# Side-chain changes in a nanobody against a Halobaculum Mrr domain protein

The target was a restriction endonuclease type IV Mrr domain-containing protein from Halobaculum.

Target sequence: MRHPADRLAALPDGKFAAFAERLGGIWPEFEAAASPATPDGTVEVSLTRDRPEGPPERAVVSLRREPVTAADVDEFAAFADERDLTFAVLATVDEVDPDATRRARAGPVDVYDGVGLVSLARDADVTLPAADGDDREHE

Starting nanobody, numbered sequentially: QVQLQESGGGLVQAGGSLRLSCAASGSISRNSPMGWYRQAPGKQREFVAISRNGKTTYAGSVKGRFTISRDNAKNTVYLQMNSLEPEDTAVYYCNVYNLFDDYWGQGTQVTVSA

In silico complex, binder last:
């Protein structure tokens, strides 16, 4: 049996985009908006939630196919600082380099590899893509 | 799964100072905001200060008098309250949150007498 994370890494482009669009369901208390994929295939999900009598929460989840490096963490931390984000999540359906994990622990960015994304989706009851060709691909 | 333990409240004369502490038990990410709210008798709970990612934000009524600081190694946030005024009298609540969960302490009373 392959781990569900292996299925995320193997997703065809159409199913990857569909999964990225569902990421907002992981955080149902937030108002979510997915951006069109960037030229490198990254999908950003913007999350906003008001706080009673306090500053609003703004977060971005950046989902990509490629592994996450320490340089990627630094770049996303600068992005989060520029945008004054409350939370910043850098996620991949692949692996996070050990150096990237250490860099994220010291800074403002949370990182998730494919295994971590499966855990988040499962805990939030967000449906994962089917193991065999989804009938949606027949459209 | 995070429990918050507040301390440092009490009675103080106007112009005095107090330092509040809030220790969190459990695992807290560095980027989880930790901060303080307060509620005076007959009023709604209001924001006081928050620390996230090395940045601090204050309510206008306390800016310049209150200082929030954070020790991530101890999962603890502090509120140094200087130049206290009678209108600062309230129950002060510690708050910690992330994308998934929102945690509140039981509160600590601060009373500022004339």
């Amino acid at each position: 049996m392959r781990h569900p994370a292996d299925r995320l890494a193997a997703l065809p482009d159409g199913k990857f985009a569909a999964f990225a669009e569902r990421l907002g369901g992981i955080w149902p208390e937030f108002e979510a908006a997915a951006s069109p994929a960037t030229p490198d295939g990254t999908v950003e999900v913007s999350l906003t939630r008001d706080r009673p009598e306090g500053p609003p929460e703004r977060a971005v989840v950046s989902l990509r196919r490629e592994p996450v490096t320490a340089a990627d963490v630094d770049e996303f931390a600068a992005f989060a600082d520029e945008r004054d984000l409350t939370f910043a999540v850098l996620a991949t359906v692949d692996e996070v380099d050990p150096d990237a994990t250490r860099r994220a622990r010291a800074g403002p960015v949370d990182v998730y590899d494919g295994v971590g994304l499966v855990s988040l989706a499962r805990d939030a009851d967000v449906t994962l893509p089917a193991a065999d060709g989804d009938d949606r691909e027949h459209e | 799964q995070v429990q918050l333990q507040e301390s440092g409240g009490g009675l103080v004369q106007a112009g005095g100072s107090l330092r509040l502490s809030c220790a969190a038990s459990g695992s807290i990410s560095r980027n989880s905001p930790m901060g303080w709210y307060r509620q005076a008798p007959g009023k709604q709970r209001e924001f006081v200060a928050i620390s996230r990612n090395g940045k601090t934000t204050y309510a206008g009524s306390v800016k310049g008098r209150f200082t929030i600081s954070r020790d991530n190694a101890k999962n603890t946030v502090y509120l140094q309250m200087n130049s206290l005024e009678p209108e600062d009298t309230a129950v002060y609540y510690c708050n910690v949150y992330n994308l998934f969960d929102d945690y509140w302490g039981q509160g600590t009373q601060v009373t500022v007498s004339a």

All structures and binding effects described here were computed rather than measured.

Step 1. N53M, K55Y and F100V were evaluated together, and the resulting binder was predicted to be looser than the parent, the starting nanobody. In CDR2, K55 had formed salt bridges with target D81 and D84, while N53 made only glancing contact. In CDR3, F100 had rested against target I26, W27 and L120. The variant had no reliable pose, but lost charge pairing and a smaller hydrophobic side chain were both plausible costs.

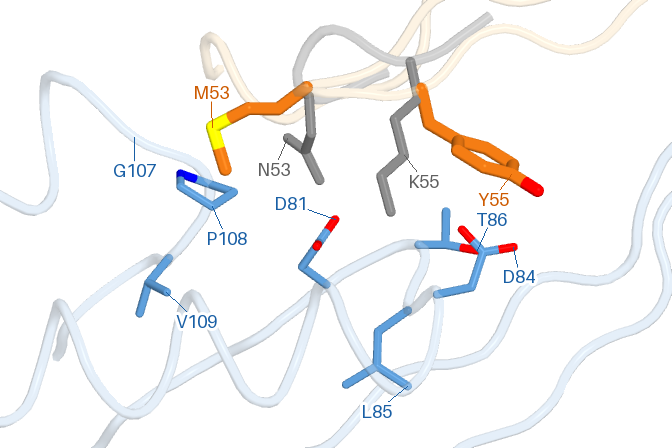
K55Y and N53M overlaid on the parent's pose near target D81, D84 and L85, with old side chains gray, new ones orange and target residues blue. In every panel, a dashed line is a polar contact in that particular model; a bond that most other predictions lack is treated as absent in the text.

Step 2. With P33V, R52K and N98W, predicted binding worsened. P33 in CDR1 had packed against target T86 and F87, and N98 in CDR3 had grazed target R49 and F87. R52 in CDR2 had paired with target D84 and hydrogen-bonded to the L85 backbone. Lysine kept the charge but lacked arginine's broad hydrogen-bonding head; without a dependable pose, however, no single change could be blamed.

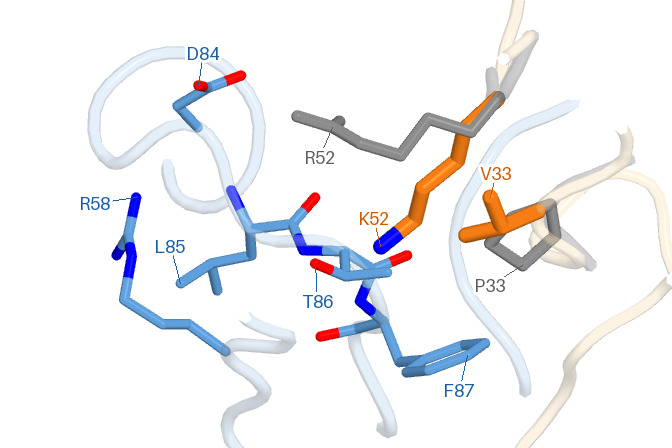
R52K and P33V overlaid on the parent's pose near target D84, T86 and F87.

Step 3. For the N31R, Y97S, F100W variant, the predicted strength of binding grew, and it became the parent. In CDR1, R31 kept asparagine's contacts with target P108 and traded a hydrogen bond to D110 for a salt bridge with D81, which binder K55 relinquished. In CDR3, S97 replaced tyrosine's packing with a hydrogen bond to target E57, and W100 kept phenylalanine's hydrophobic partners. Binder N53 gained a hydrogen bond to target D81, and binder N98 a backbone hydrogen bond to target R49. The gain could not be apportioned among the changes.

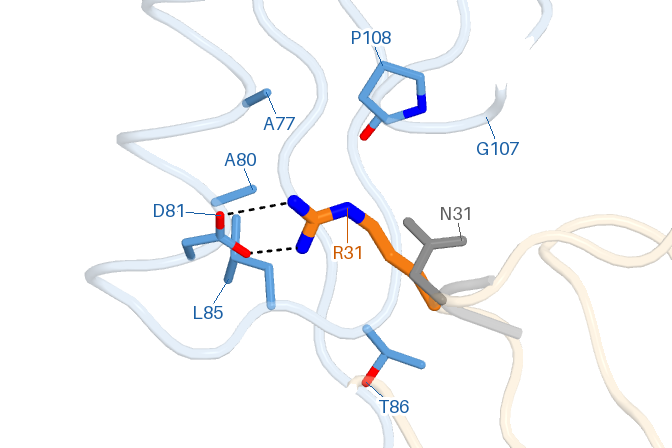
N31R, with the old binder overlaid on the new pose, near target D81, T86 and P108.

Step 4. The R31E, L99M, D102E form was predicted to grip the target far less tightly than the parent, and could not be placed with confidence. Glutamate reversed the charge of R31, which had paired with target D81. In CDR3, methionine replaced a leucine nestled against target W27, F30 and F87, and glutamate lengthened the aspartate paired with target R51. Charge repulsion and a poorer hydrophobic fit were possible causes.

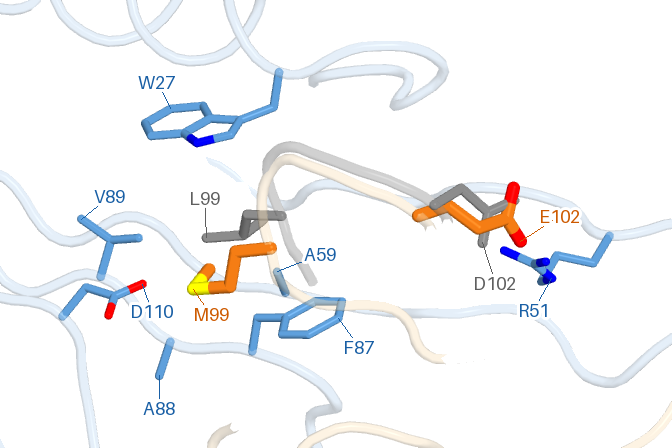
L99M and D102E overlaid on the parent's pose near target W27, R51 and F87.

Step 5. For the S32L, R52Y, L99I variant, predicted affinity declined sharply, and no trustworthy pose emerged. S32 in CDR1 had only brushed target F87. Tyrosine could not reproduce the R52 salt bridge with target D84, and isoleucine, branching closer to the backbone than leucine, may have fitted the target's aromatic patch less well.

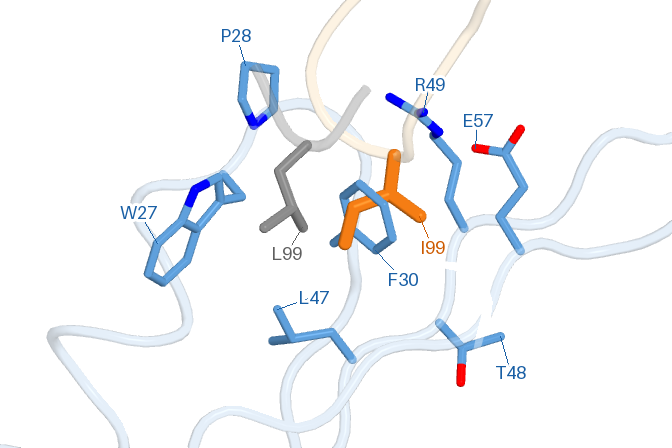
L99I overlaid on the parent's pose near target W27, F30 and R49.

Step 6. In a word, the prediction for D101G was better, and the change was carried forward. This CDR3 aspartate had made no lasting contact, and glycine only skimmed target R49. The gains lay elsewhere: binder L99 formed a backbone hydrogen bond to target R49, framework Y37 bonded to the target E53 backbone, and binder R31 packed against target T86. Glycine's conformational freedom may have let the loop settle more closely.

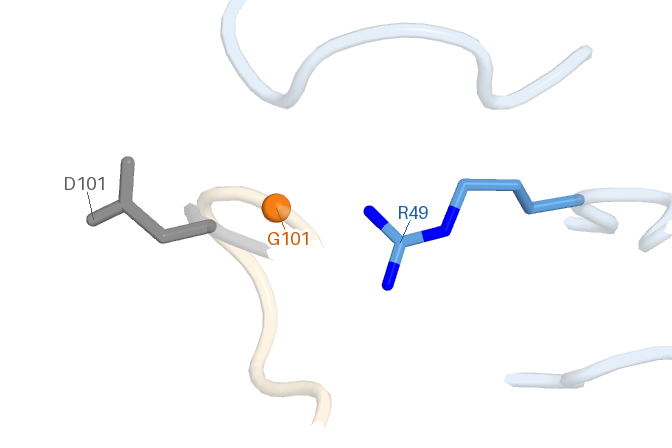
D101G beside target R49.

Step 7. S29T, R30I and T57E were evaluated together, and the resulting binder was predicted to be about as tight as the parent, which was retained. The CDR1 positions had only grazed target G107 and P108; T29 now made no steady contact, and I30 brushed target A106 and G107. In CDR2, the new glutamate lay near the like-charged target D84. These positions appeared peripheral in this pose.

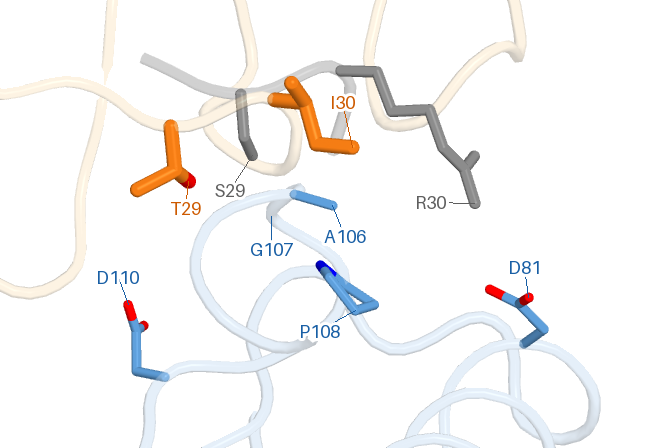
R30I and S29T near target A106, G107 and P108.

Step 8. With R31N, W100F and G101A, predicted binding worsened greatly. N31 kept only the packing against target P108, giving up arginine's salt bridge with D81 and hydrogen bond to the L85 backbone. F100 touched the same residues as tryptophan, and A101 made no steady contact. Binder Y37, N53 and N98 lost hydrogen bonds, and a new salt bridge from binder D102 to target R49 evidently did not compensate.

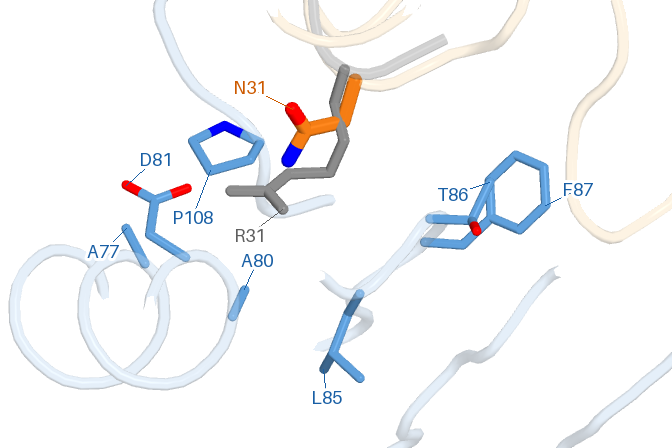
R31N near target D81, L85 and P108.

Step 9. For R30I alone, the predicted strength of binding persisted, and the parent stood. Isoleucine packed against target G107, where arginine had just reached P108. Binder R31 lost its packing on target T86, and framework F47 its packing on target G54 and P55, so gains and losses may have cancelled.

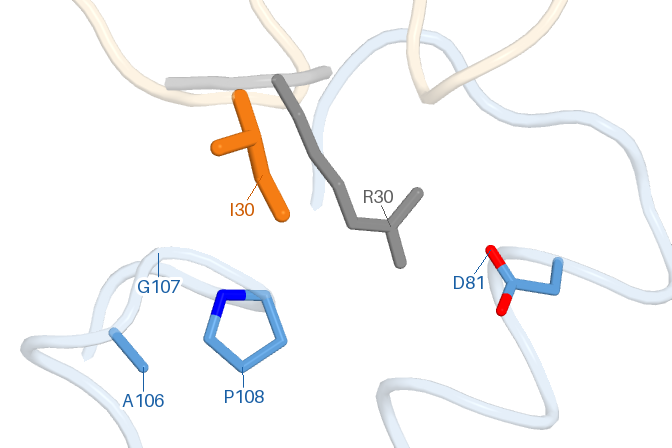
R30I near target G107 and P108.

Step 10. The R31L, S97A, D102R form was predicted to grip the target less tightly. L31 still packed against target T86 and P108 but could not make arginine's polar bonds, and A97 lost the hydrogen bond to target E57. R102 paired with target E57 and bonded to the D50 backbone, but gave up the R51 salt bridge and approached the positive R49. The new bonds apparently failed to offset the losses.

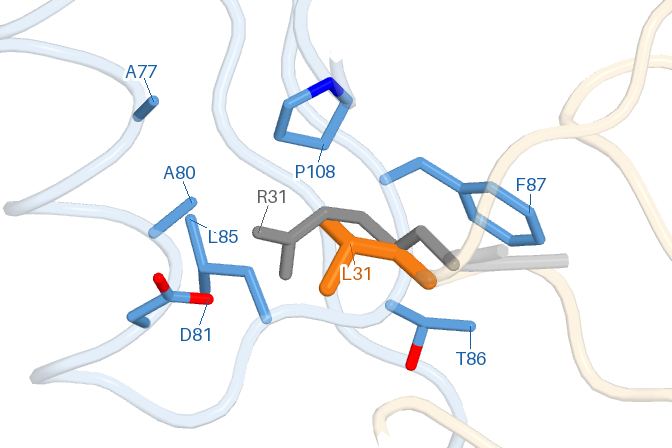
R31L near target D81, T86 and P108.

Step 11. For the P33L, S97R, L99I variant, predicted affinity fell steeply, leaving no credible pose. Leucine added bulk where P33 had met target T86 and F87, while arginine replaced a small serine close to target R49 and R51. Crowding, repulsion or the altered shape of binder residue 99 could each have contributed.

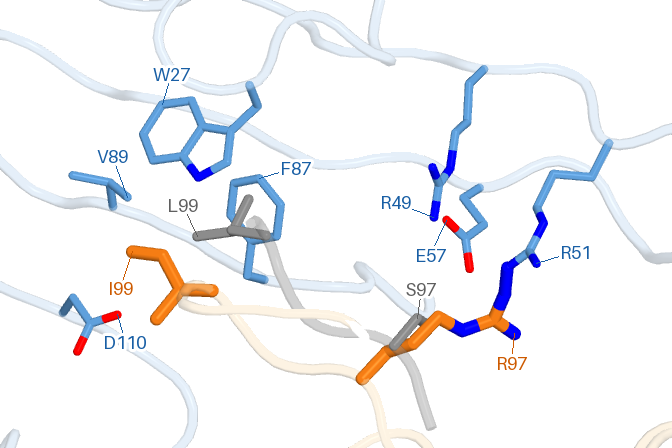
L99I and S97R near target W27, R49, E57 and F87.

Step 12. In a word, the prediction for S32R, R52G and D102S was worse. R32 gained packing on target F87 and a salt bridge with D110. However, G52 lost the bridge to target D84 and S102 the bridge to target R51, while binder R31 and Y37 lost backbone partners. The new charge pair did not seem to replace the established ones.

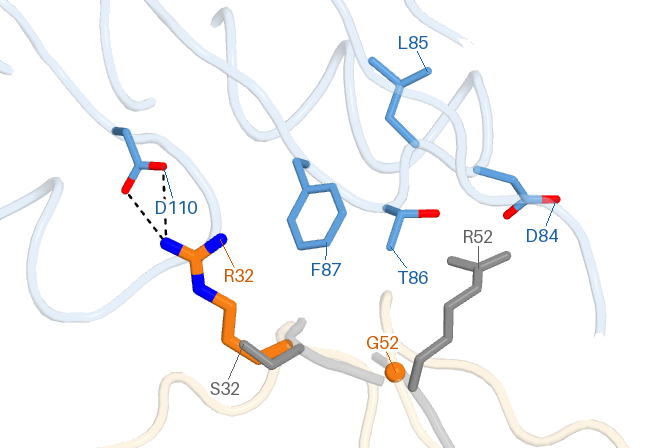
R52G and S32R near target D84, F87 and D110.

Step 13. R52F, N53D and S97A were evaluated together, and the resulting binder was predicted to be far looser than the parent. F52 packed against target T86 but could not pair with D84. D53 put a negative charge beside target D81, formerly a hydrogen-bond partner, and A97 again lacked the bond to target E57. CDR2 had probably become too negative for the acidic surface it faced.

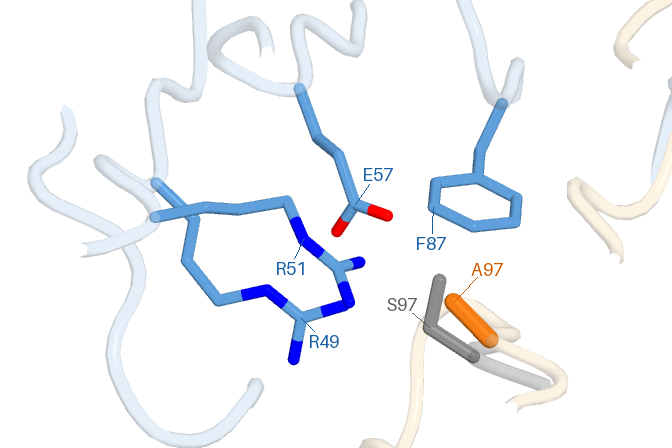
S97A near target R49, R51, E57 and F87.

Step 14. With T57E alone, predicted binding held, and the parent was kept. Threonine had scarcely reached target P55, and glutamate found no stable partner, as expected at the edge of an interface. Framework F47 lost its packing on target G54 and P55 without evident cost.

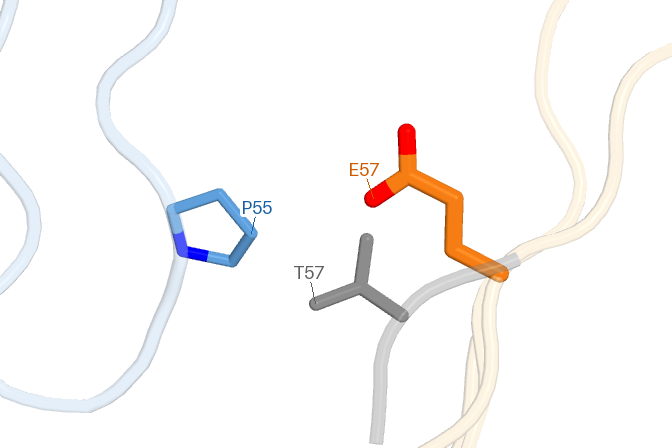
T57E beside target P55.

Step 15. For the R52V, N95V, D102N variant, the predicted strength of binding shrank. V52 could not pair with target D84. In CDR3, V95 lost asparagine's hydrogen bond to target R51, and N102 lost aspartate's salt bridge to the same residue. Removing these polar partners together probably explained the decline.

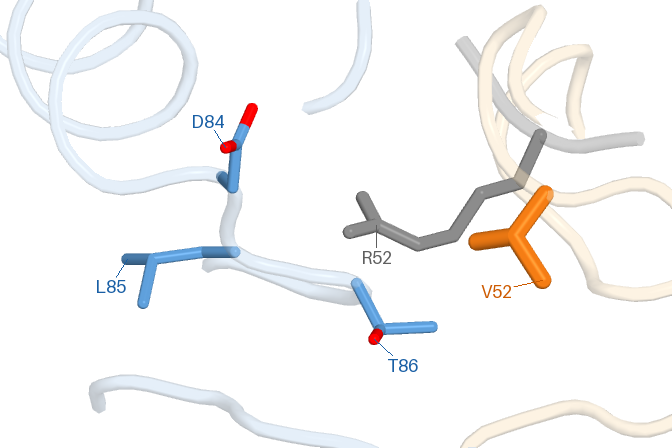
R52V near target D84, L85 and T86.

Step 16. The L99A form was predicted to grip the target far less tightly, and had no convincing pose. This lone change isolated the leucine's importance. A methyl group presumably could not fill the space against target W27, F30 and F87.

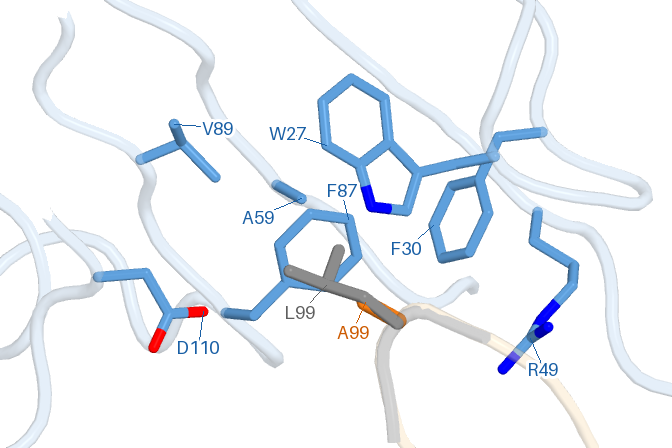
L99A near target W27, F30 and F87.

Step 17. For the R30I, P33V, T57E variant, predicted affinity improved greatly, and it became the parent. I30 packed against target A106 and G107, V33 kept the contact with target F87 but not T86, and binder E57 remained marginal. Binder R31 left target D81, L85 and T86 to hydrogen-bond with the backbone of A104, R105 and G107, at a helix end where carbonyls typically welcome a positive group. R30I and T57E had each been neutral alone, which pointed to P33V or to cooperation among the changes. P33V was never tested alone and had belonged to the losing variant of step 2.

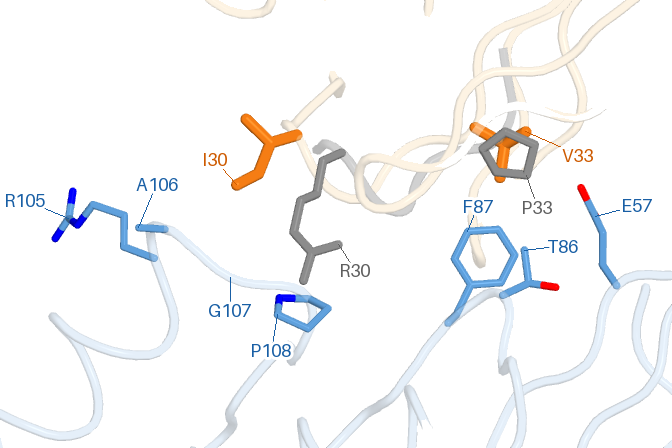
P33V and R30I near target F87, A106 and G107.

Step 18. In a word, the prediction for N53F was neutral, and the parent remained. Asparagine's hydrogen bonds to the backbone of target L85 and T86 gave way to packing against A106, G107 and P108, apparently an even exchange.

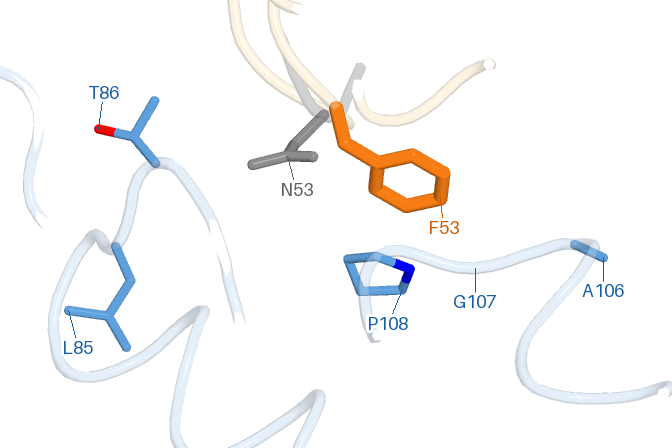
N53F near target L85, T86, A106 and P108.

The best design was that of step 17, predicted to bind far better than the start and modelled with a confident interface. It carried R30I, N31R, P33V, T57E, Y97S, F100W and D101G.

Final sequence: QVQLQESGGGLVQAGGSLRLSCAASGSISIRSVMGWYRQAPGKQREFVAISRNGKTEYAGSVKGRFTISRDNAKNTVYLQMNSLEPEDTAVYYCNVSNLWGDYWGQGTQVTVSA

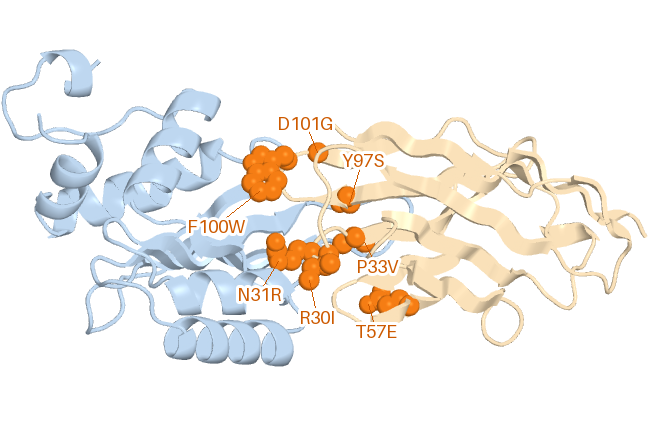
The final complex, with the target pale blue, the binder pale orange and side chains that differ from the start as orange spheres.

The predictions favored a hydrophobic anchor surrounded by matched charges. The anchor was binder L99 against target W27, F30 and F87, with an aromatic residue at binder position 100 beside it. The target's acidic residues suited positive side chains: binder R52 paired with D84, binder K55 with D81 and D84, and binder R31 finally with D110 while bonding to the backbone around A104 to G107. Target R51 suited binder N95 and D102, and target R49 and E57 a small hydrogen-bonding residue such as binder S97. Framework Y37, R45, F47 and W104 held the target's E53 to P55 loop.

The predictions also favored glycine at binder position 101 and, in combination, isoleucine at 30 and valine at 33, while positions 53 and 57 allowed some latitude. They argued most directly against shrinking L99. Every variant that replaced binder R31, R52 or D102 also fared worse, although always alongside other changes, so the likely things to avoid were breaking those charge pairs and placing acidic side chains against target D81.